# Substitutions in a minibinder against a RimJ/RimL N-acetyltransferase

The target is a protein N-acetyltransferase of the RimJ/RimL family, from Bacillota.

Target sequence: MDIRYRKVKKEDGYEWYTLLDSVWRVAYSEIFPKELFDARDYAREDRARGFTEEKFLGERKIAYVAECEEKIVGLMFGSLDSDYEYFKNDFADLVALYVYPEYQGMGIGTALRDIFVDWAKGKNSKQMVIGVLKDNTKARKVYESWGGKLSEYEHEFVQMNVGYPEVFYTFEI

Starting binder: SAPEEVVKIARKIVRSKDEEEIEKLAKELLKKVVESGINPLFVAAILLLLILGETGDSEEDMKP

A model of the two together, with the target as the first chain:
């Protein structure tokens, strides 16, 4: 099985959000209300239309997809300008990393992470951060297995007026 | 269906630059919500997602 990794193109928007929304529903079904997932499905084409290379690529932003037989099966987005003030200017932020469940355990997530890390090193970043819902125990175990150090900083992630605890793992790179 | 009709009205609201048109559409949307019994959380989520798509806040949609 041959997996190819490449930068995003404008034409990827629908597949990008299809993957994102699909994994979100699986990962967060017991955390977020069903109506959020339904709304994301109904708005997918509108969101895909707003997908542009300018928004996802640049001197301080990176976005890659993993392809298997011309199908997008994994995605990664990262930024040197974290939205979290605590990490701003000091940490490269791995904002999104998602792989379809049936393609997990094949090293795709690790490969996408490594692409982000190599890019961030090329930008002279010394540290990386990834945020995760406190209750997402599966993802937290993955980040810990990568050698992530749990930060003392916590954030309240607000979704549809409900707050959820978010924690962060840092890595020296 | 009621979700599809809600989304159509929401699209018009988000794409309009005319305040009087927006007000009229918002009243139409509210009427549709009341008549159909659709969950207001769905409506709020649709409007937010459509606005984010128009403004291009790429990180908000992908977090946490």
């Amino acid at each position: 099985m041959d997996i190819r990794y490449r930068k995003v193109k404008k034409e990827d928007g629908y597949e990008w959000y299809t993957l994102l929304d699909s994994v979100w529903r699986v990962a967060y079904s017991e955390i977020f209300p069903k109506e959020l997932f339904d709304a994301r499905d109904y708005a997918r084409e509108d969101r895909a239309r707003g997908f542009t290379e300018e928004k996802f690529l640049g001197e301080r932003k990176i976005a890659y997809v993993a392809e298997c037989e011309e199908k997008i099966v994994g995605l990664m987005f990262g930024s040197l300008d974290s939205d979290y003030e605590y990490f701003k200017n000091d940490f490269a932020d791995l904002v999104a990393l998602y792989v379809y469940p049936e393609y997990q355990g094949m090293g795709i997530g690790t490969a996408l992470r490594d692409i982000f890390v190599d890019w961030a090193k090329g930008k002279n970043s010394k540290q990386m951060v990834i945020g995760v819902l406190k209750d997402n125990t599966k993802a937290r175990k993955v980040y810990e297995s990568w050698g992530g150090k749990l930060s003392e900083y916590e954030h309240e992630f607000v979704q549809m007026n409900v707050g959820y605890p978010e924690v962060f793992y840092t890595f020296e790179i | 269906s009621a979700p599809e009709e809600v989304v159509k009205i929401a699209r018009k609201i988000v794409r309009s630059k005319d305040e009087e048109e927006i007000e009229k559409l918002a009243k139409e949307l509210l009427k549709k919500v009341v008549e159909s019994g659709i969950n207001p959380l769905f409506v709020a989520a649709i409007l937010l997602l459509l606005i984010l798509g128009e403004t291009g806040d790429s990180e908000e949609d992908m977090k946490p």

Every structure and outcome here is a computed prediction, untested by experiment.

## Round 1: S1V/E4Y/R11M/E59D

Predicted binding under S1V/E4Y/R11M/E59D is severely impaired. The binder's Met11 still touches target Asp46 but cannot form the arginine's salt bridge, and binder Arg15 loses its bridge to that aspartate too. This probably outweighs the new packing of Tyr4 against target Tyr42, though the substitutions cannot be separated. The starting design remains the baseline.

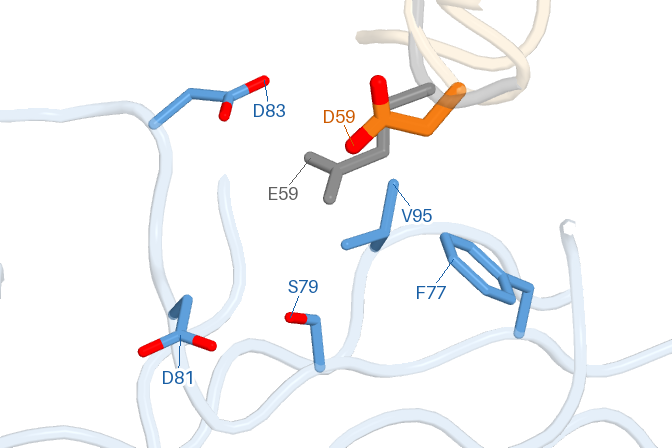
E59D, with the old side chain in gray, the new one in orange, and target residues including Phe77 and Asp83 in blue. In every panel, a dashed line is a polar contact in that particular model; the description keeps to bonds found in a majority of the models.

## Round 2: R15Q/L50F/E59D/P64M

Introduced into this binder, R15Q/L50F/E59D/P64M is a predicted setback. The binder's terminal Pro64 nestles against target Trp24, Tyr28, Leu133 and Phe157, whereas methionine keeps only the backbone hydrogen bond to target Tyr98. Gln15 gives up the salt bridge to target Asp46, and Asp59 slips off target Phe77. Any of these losses could contribute.

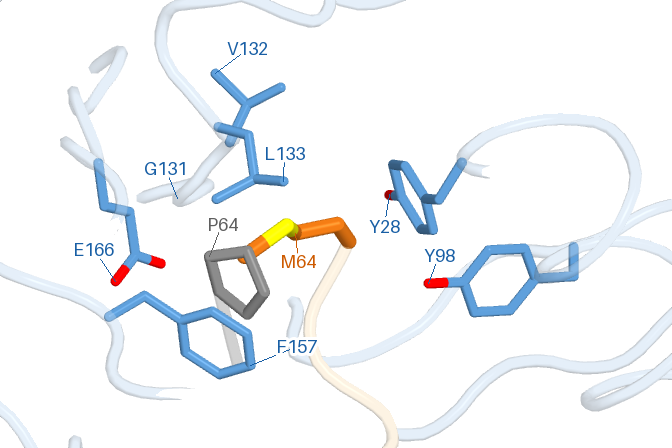
P64M near target Tyr28, Tyr98, Leu133 and Phe157, with the old binder laid onto the new pose.

## Round 3: I46Y

With I46Y, modelled binding suffers. Ile46, in the binder's third helix, rests on the small target Ala39. Tyrosine instead reaches target Tyr42 and Ala43 and hydrogen-bonds to Asp46. The interface looks richer, so the contacts do not readily explain the loss.

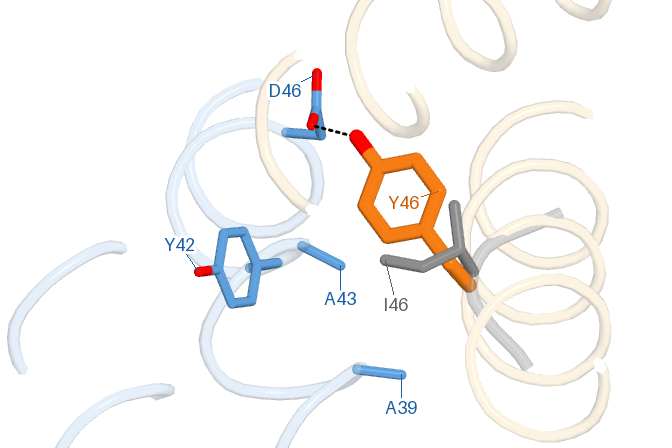
I46Y beside target Ala39, Tyr42, Ala43 and Asp46.

## Round 4: P40L/A45S/E59K/K63R

P40L/A45S/E59K/K63R leaves the predicted hold on the target about as it was. The binder's Lys59 turns a like-charge approach to target Asp83 into a salt bridge, and its Arg63 bridges target Asp83 and Asp93. Ser45, however, loosens the alanine's packing against target Leu36 and Met160. Gains and losses may cancel, and the set is not kept.

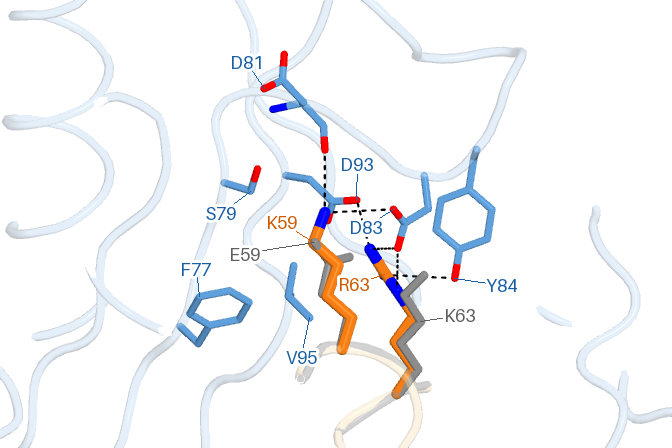
K63R and E59K with target Phe77, Asp83, Tyr84 and Asp93.

## Round 5: L41I/L49D/L50H/P64A

Computed binding under L41I/L49D/L50H/P64A is greatly impaired. The binder can no longer be placed reliably, so only the old contacts offer clues. Its Leu49 lay along target Ala39, Arg40, Ala43 and Arg47, and its Pro64 among aromatic rings. Giving up nonpolar bulk at both sites is a plausible cause.

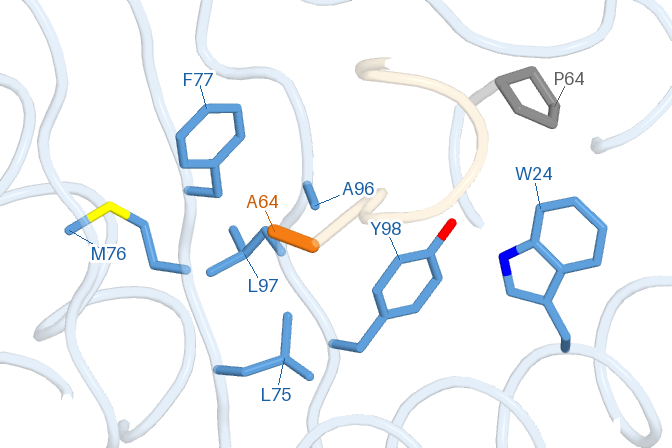
P64A with target Trp24, Phe77 and Tyr98, the variant laid onto the earlier design's pose.

## Round 6: E4K

E4K is essentially neutral for predicted binding and is not kept. Glu4, in the binder's first helix, only grazes target Tyr42, while lysine lies against the ring. Tolerating a charge reversal suggests a peripheral position.

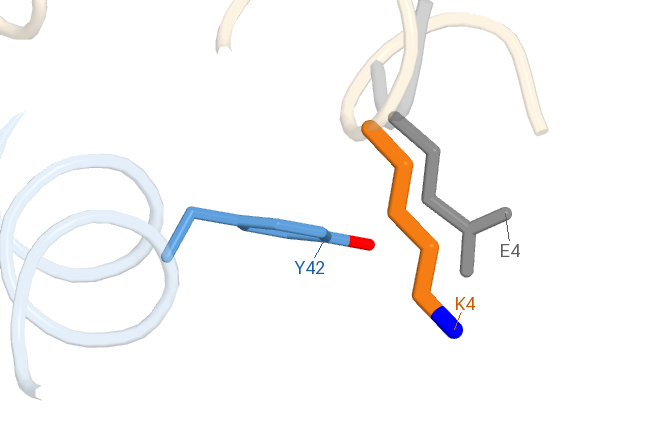
E4K beside target Tyr42.

## Round 7: R15M/A45S/L49F/G56Y

With R15M/A45S/L49F/G56Y, predicted binding suffers badly. The binder's Met15 cannot pair with target Asp46, and its Ser45 merely brushes target Leu36 and Met160. Phe49 trades target Ala43 for Leu36, and binder Ser58 comes off target Phe56. The damage may be spread over several sites.

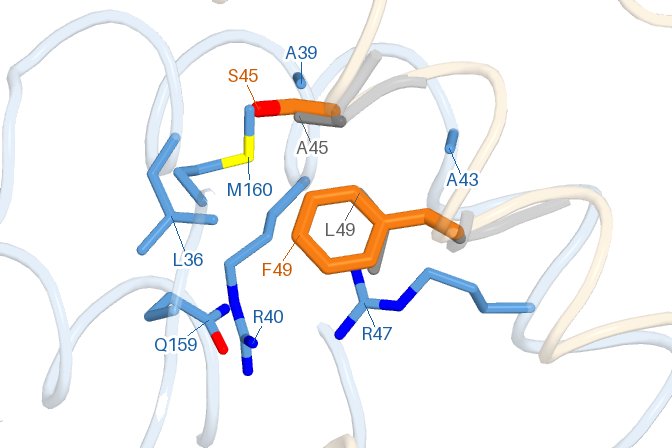
L49F and A45S with target Leu36, Ala39, Arg40, Arg47 and Met160.

## Round 8: R11E/L49R/S58F/K63Y

R11E/L49R/S58F/K63Y leaves the modelled hold far looser than the baseline's. No dependable binding geometry emerges, but electrostatics is a reasonable suspect. In the old arrangement, binder Glu11 would face target Asp46, binder Arg49 would meet target Arg40 and Arg47, and binder Tyr63 could not form a salt bridge with target Asp83.

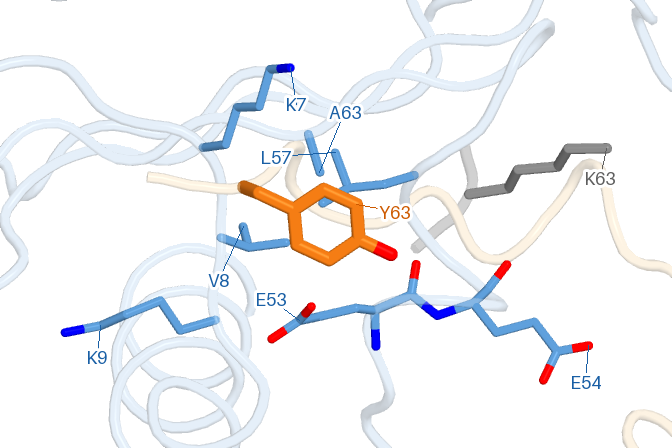
K63Y with target Lys7, Lys9, Glu53 and Glu54, the variant laid onto the earlier design's pose.

## Round 9: R11Y

Predicted binding under R11Y is impaired. Tyrosine still lies against target Asp46, but the salt bridge disappears, as does the one from binder Arg15. Methionine behaved the same way in round 1. With the position now isolated, it appears that packing cannot replace the positive charge.

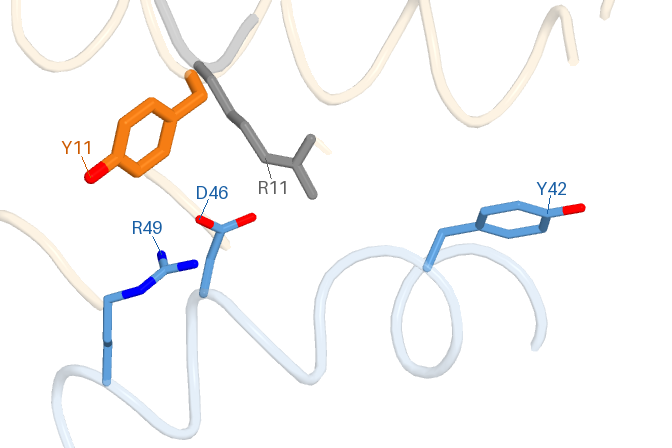
R11Y with target Tyr42, Asp46 and Arg49.

## Round 10: P3W/L41E/I46Y/K63L

P3W/L41E/I46Y/K63L is a major setback for computed binding, and the binder's placement becomes uncertain. I46Y was already unfavorable alone. In addition, Glu41 would bring an acid up to target Glu35, and Leu63 removes the charge that paired with target Asp83. Both probably add to the cost.

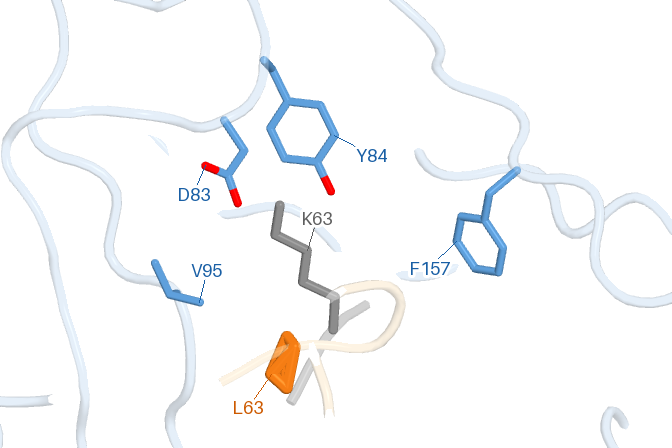
K63L with target Asp83, Tyr84, Val95 and Phe157.

## Round 11: N39H/A45T/S58V/K63R

With N39H/A45T/S58V/K63R, predicted binding improves, and this becomes the baseline. In the binder's fourth helix, Ser58 touched only target Phe56, whereas the branched, nonpolar valine also reaches Lys55 and Phe77. Binder Arg63 lies against target Tyr84 and Val95 and pairs with Asp93 instead of Asp83.

Thr45 sits on target Leu36 and Ala39, while binder Ala44 takes over the contact with target Met160. His39 stays against target Glu35 without the asparagine's hydrogen bond. Fuller packing may explain the gain, but no single substitution can claim it.

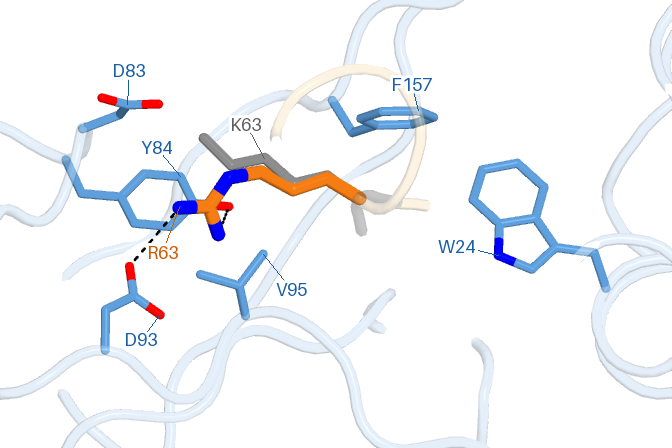
K63R with target Asp83, Tyr84, Asp93 and Val95.

## Round 12: L49Q

L49Q leaves the predicted hold looser than that of the new baseline. Glutamine gains a hydrogen bond to target Arg47 but loses the leucine's contact with target Ala43. Although arginines flank this patch, it seems to reward a nonpolar fit more than a polar partner.

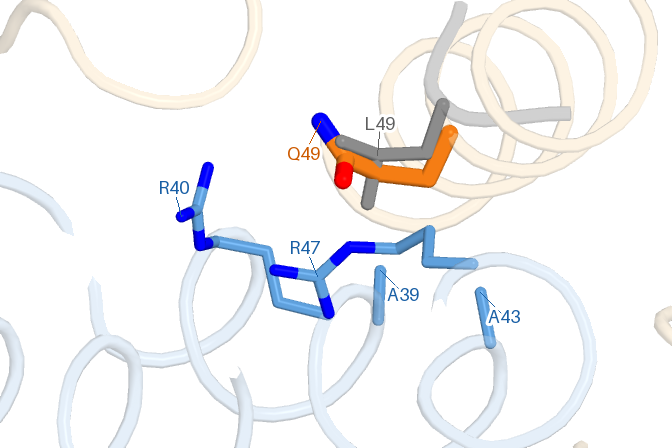
L49Q with target Ala39, Arg40, Ala43 and Arg47.

## Round 13: L41I/F42L/I46L/E59I

Modelled binding under L41I/F42L/I46L/E59I is impaired. The binder's Phe42 spans target Asp38, Ala39 and Tyr42, while the smaller leucine meets Glu35 and Ala39. Elsewhere on the binder, Ile41 keeps the same partners, Leu46 gains some, and Ile59 removes an unfavorable charge. That makes the lost ring a likely, though unproven, cause.

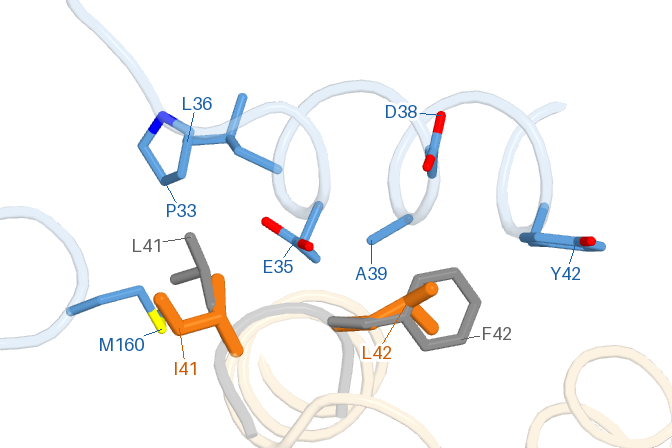
L41I and F42L with target Glu35, Asp38, Ala39, Tyr42 and Met160.

## Round 14: P3I/R15K/V58I/R63Y

Introduced into the baseline, P3I/R15K/V58I/R63Y is a large predicted setback. The binder's Lys15 stays near the like-charged target Arg49 but no longer bridges to Asp46. Tyr63 hydrogen-bonds to target Asp83 while giving up the salt bridge to Asp93, and Ile58 shifts off target Lys55 and Phe77. The lost ion pairs probably matter.

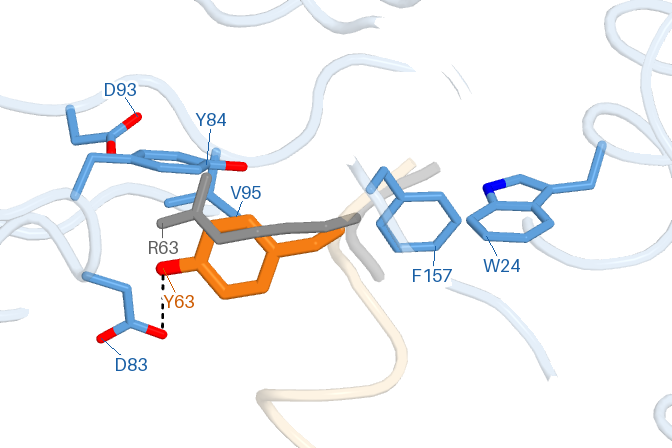
R63Y with target Asp83, Tyr84, Asp93 and Val95.

## Round 15: P3M/T45S/V58T/R63P

With P3M/T45S/V58T/R63P, computed binding suffers heavily. On the binder, Ser45 lacks the threonine's methyl and Thr58 swaps a valine methyl for a hydroxyl, and both now only skim the target. Pro63 finds target Trp24 and Tyr98 but abandons Tyr84, Val95 and the Asp93 salt bridge. Weaker packing and lost charge plausibly act together.

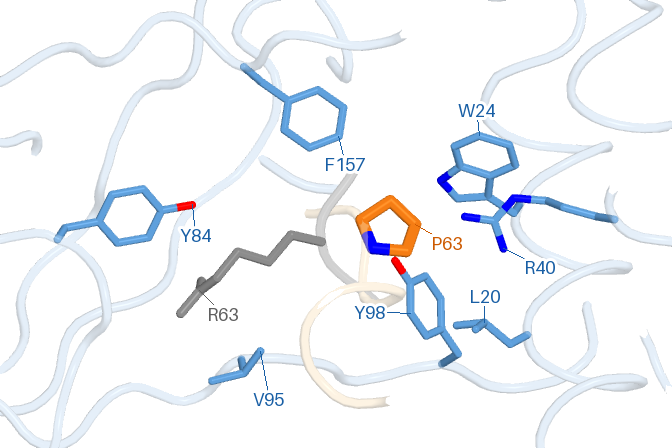
R63P with target Trp24, Tyr84, Val95 and Tyr98.

## Round 16: I46H/G53Q/E59H/D61L

I46H/G53Q/E59H/D61L loosens the expected hold on the target. The binder's Asp61 forms salt bridges with target Arg40 and Arg47, which leucine cannot do, and its His46 leaves target Ala39, as tyrosine did. New hydrogen bonds from binder Gln53 and His59 apparently fail to compensate.

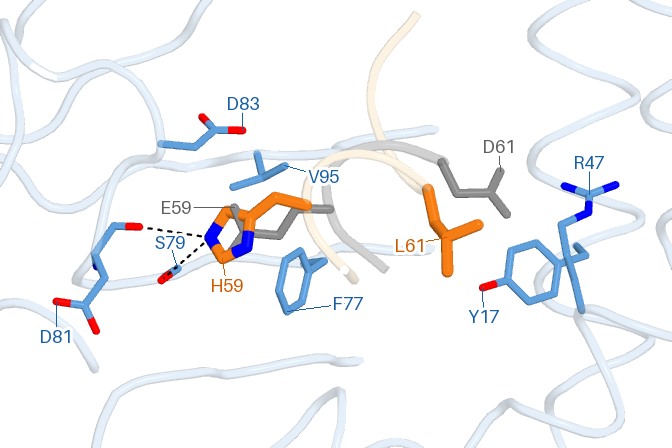
E59H and D61L with target Arg47, Ser79, Asp81 and Asp83.

## Round 17: L41I/L48Q/E59K/M62L

Predicted binding under L41I/L48Q/E59K/M62L is improved, and the set is carried forward. The binder's Lys59 replaces repulsion from target Asp83 with a salt bridge and hydrogen-bonds to the backbone of target Asp81. Gln48 hydrogen-bonds to target Gln159, where leucine had no lasting contact.

Leu62 stays among target Trp16, Phe77 and Ala96, exchanges Phe56 for Leu20, and adds a backbone hydrogen bond to Tyr98. Ile41 picks up target Leu36. These changes all look complementary, but L41I and E59K also appeared in sets that brought no gain, so the credit stays with the combination.

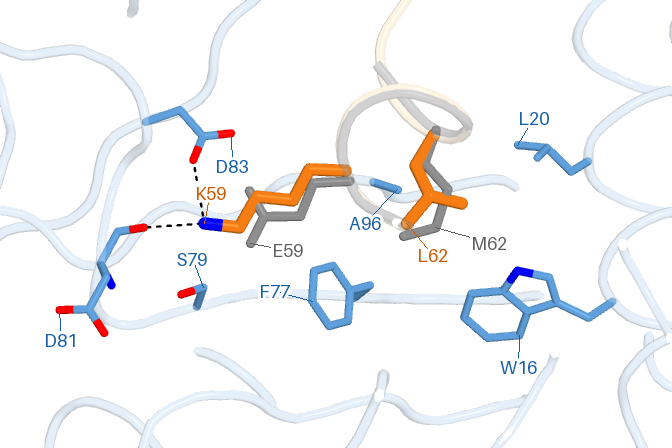
M62L and E59K with target Trp16, Leu20, Phe77 and Asp83.

## Round 18: E4K

In this baseline, E4K is again roughly neutral for predicted binding and is left out. Glutamate and lysine both lie against target Tyr42, a contact that seems indifferent to the sign of the charge.

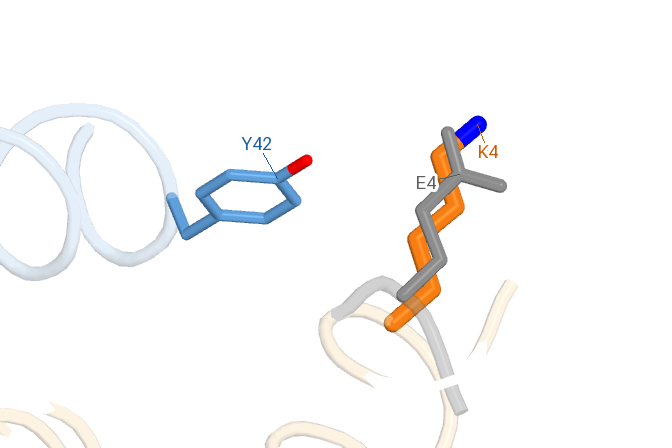
E4K next to target Tyr42.

## Round 19: G53V

With G53V, modelled binding improves, and the substitution is kept. Gly53, in the binder's third helix, hardly reaches target Lys55. Valine rests against target Arg47, and its backbone hydrogen-bonds to Lys55. That bond also appeared with glycine in rounds 1 and 3, so the added side-chain packing may be the more important difference.

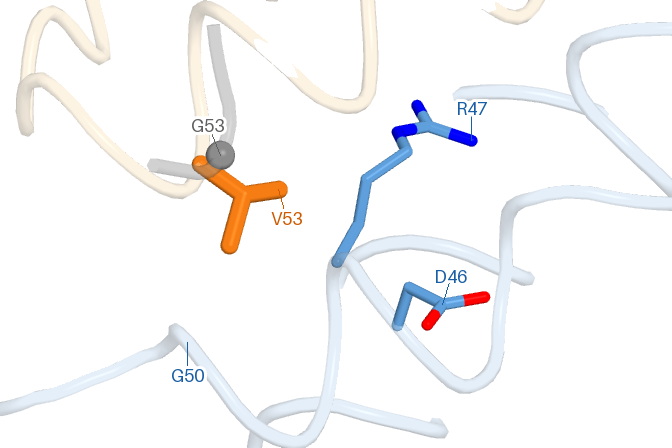
G53V with target Asp46, Arg47 and Gly50.

## The final design

The best design comes from round 19 and carries N39H/L41I/A45T/L48Q/G53V/S58V/E59K/M62L/K63R. It is predicted to bind far better than the start, with a confidently modelled interface.

Final binder: SAPEEVVKIARKIVRSKDEEEIEKLAKELLKKVVESGIHPIFVATILQLLILVETGDVKEDLRP

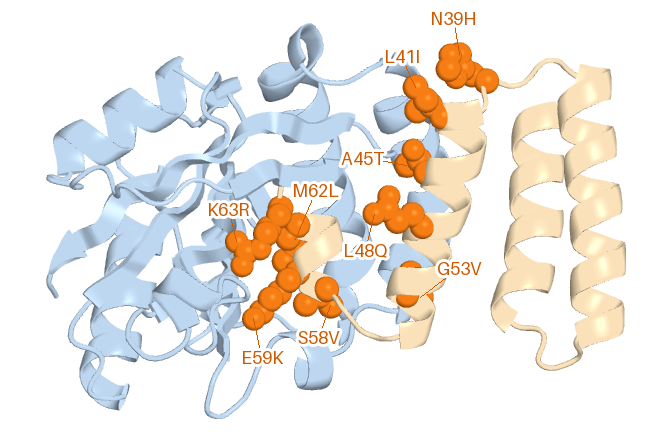
The whole final complex, with the target in pale blue, the binder in pale orange and the side chains that differ from the start as orange spheres.

## What this target wants from a binder

The predictions favor charges matched to each patch of the target. Binder Arg11 and Arg15 pair with target Asp46, binder Asp61 with target Arg40 and Arg47, and binder Lys59 and Arg63 with the acidic patch at target Asp83 and Asp93. Of these, only Arg11 was tested alone.

They also favor close nonpolar packing along the binder's third helix. Single substitutions support Ile46 against target Ala39, Leu49 across target Arg40, Ala43 and Arg47, and Val53 against target Arg47. Grouped substitutions suggest an aliphatic residue at binder position 41, an aromatic ring at 42, threonine at 45 and a hydrogen-bonding glutamine at 48. Toward the binder's C terminus, Val58, Leu62 and Pro64 offer compact nonpolar surfaces to the target's aromatic residues. Binder position 4 tolerates either charge.

The predictions argue against removing the salt bridges, putting a polar or charged residue at binder position 49, or placing a bulky ring at 46. More tentatively, they disfavor serine at 45 and small polar residues at 58. An extra hydrogen bond is not enough reason to keep a substitution: I46Y and L49Q each gain one, and each is predicted to bind worse.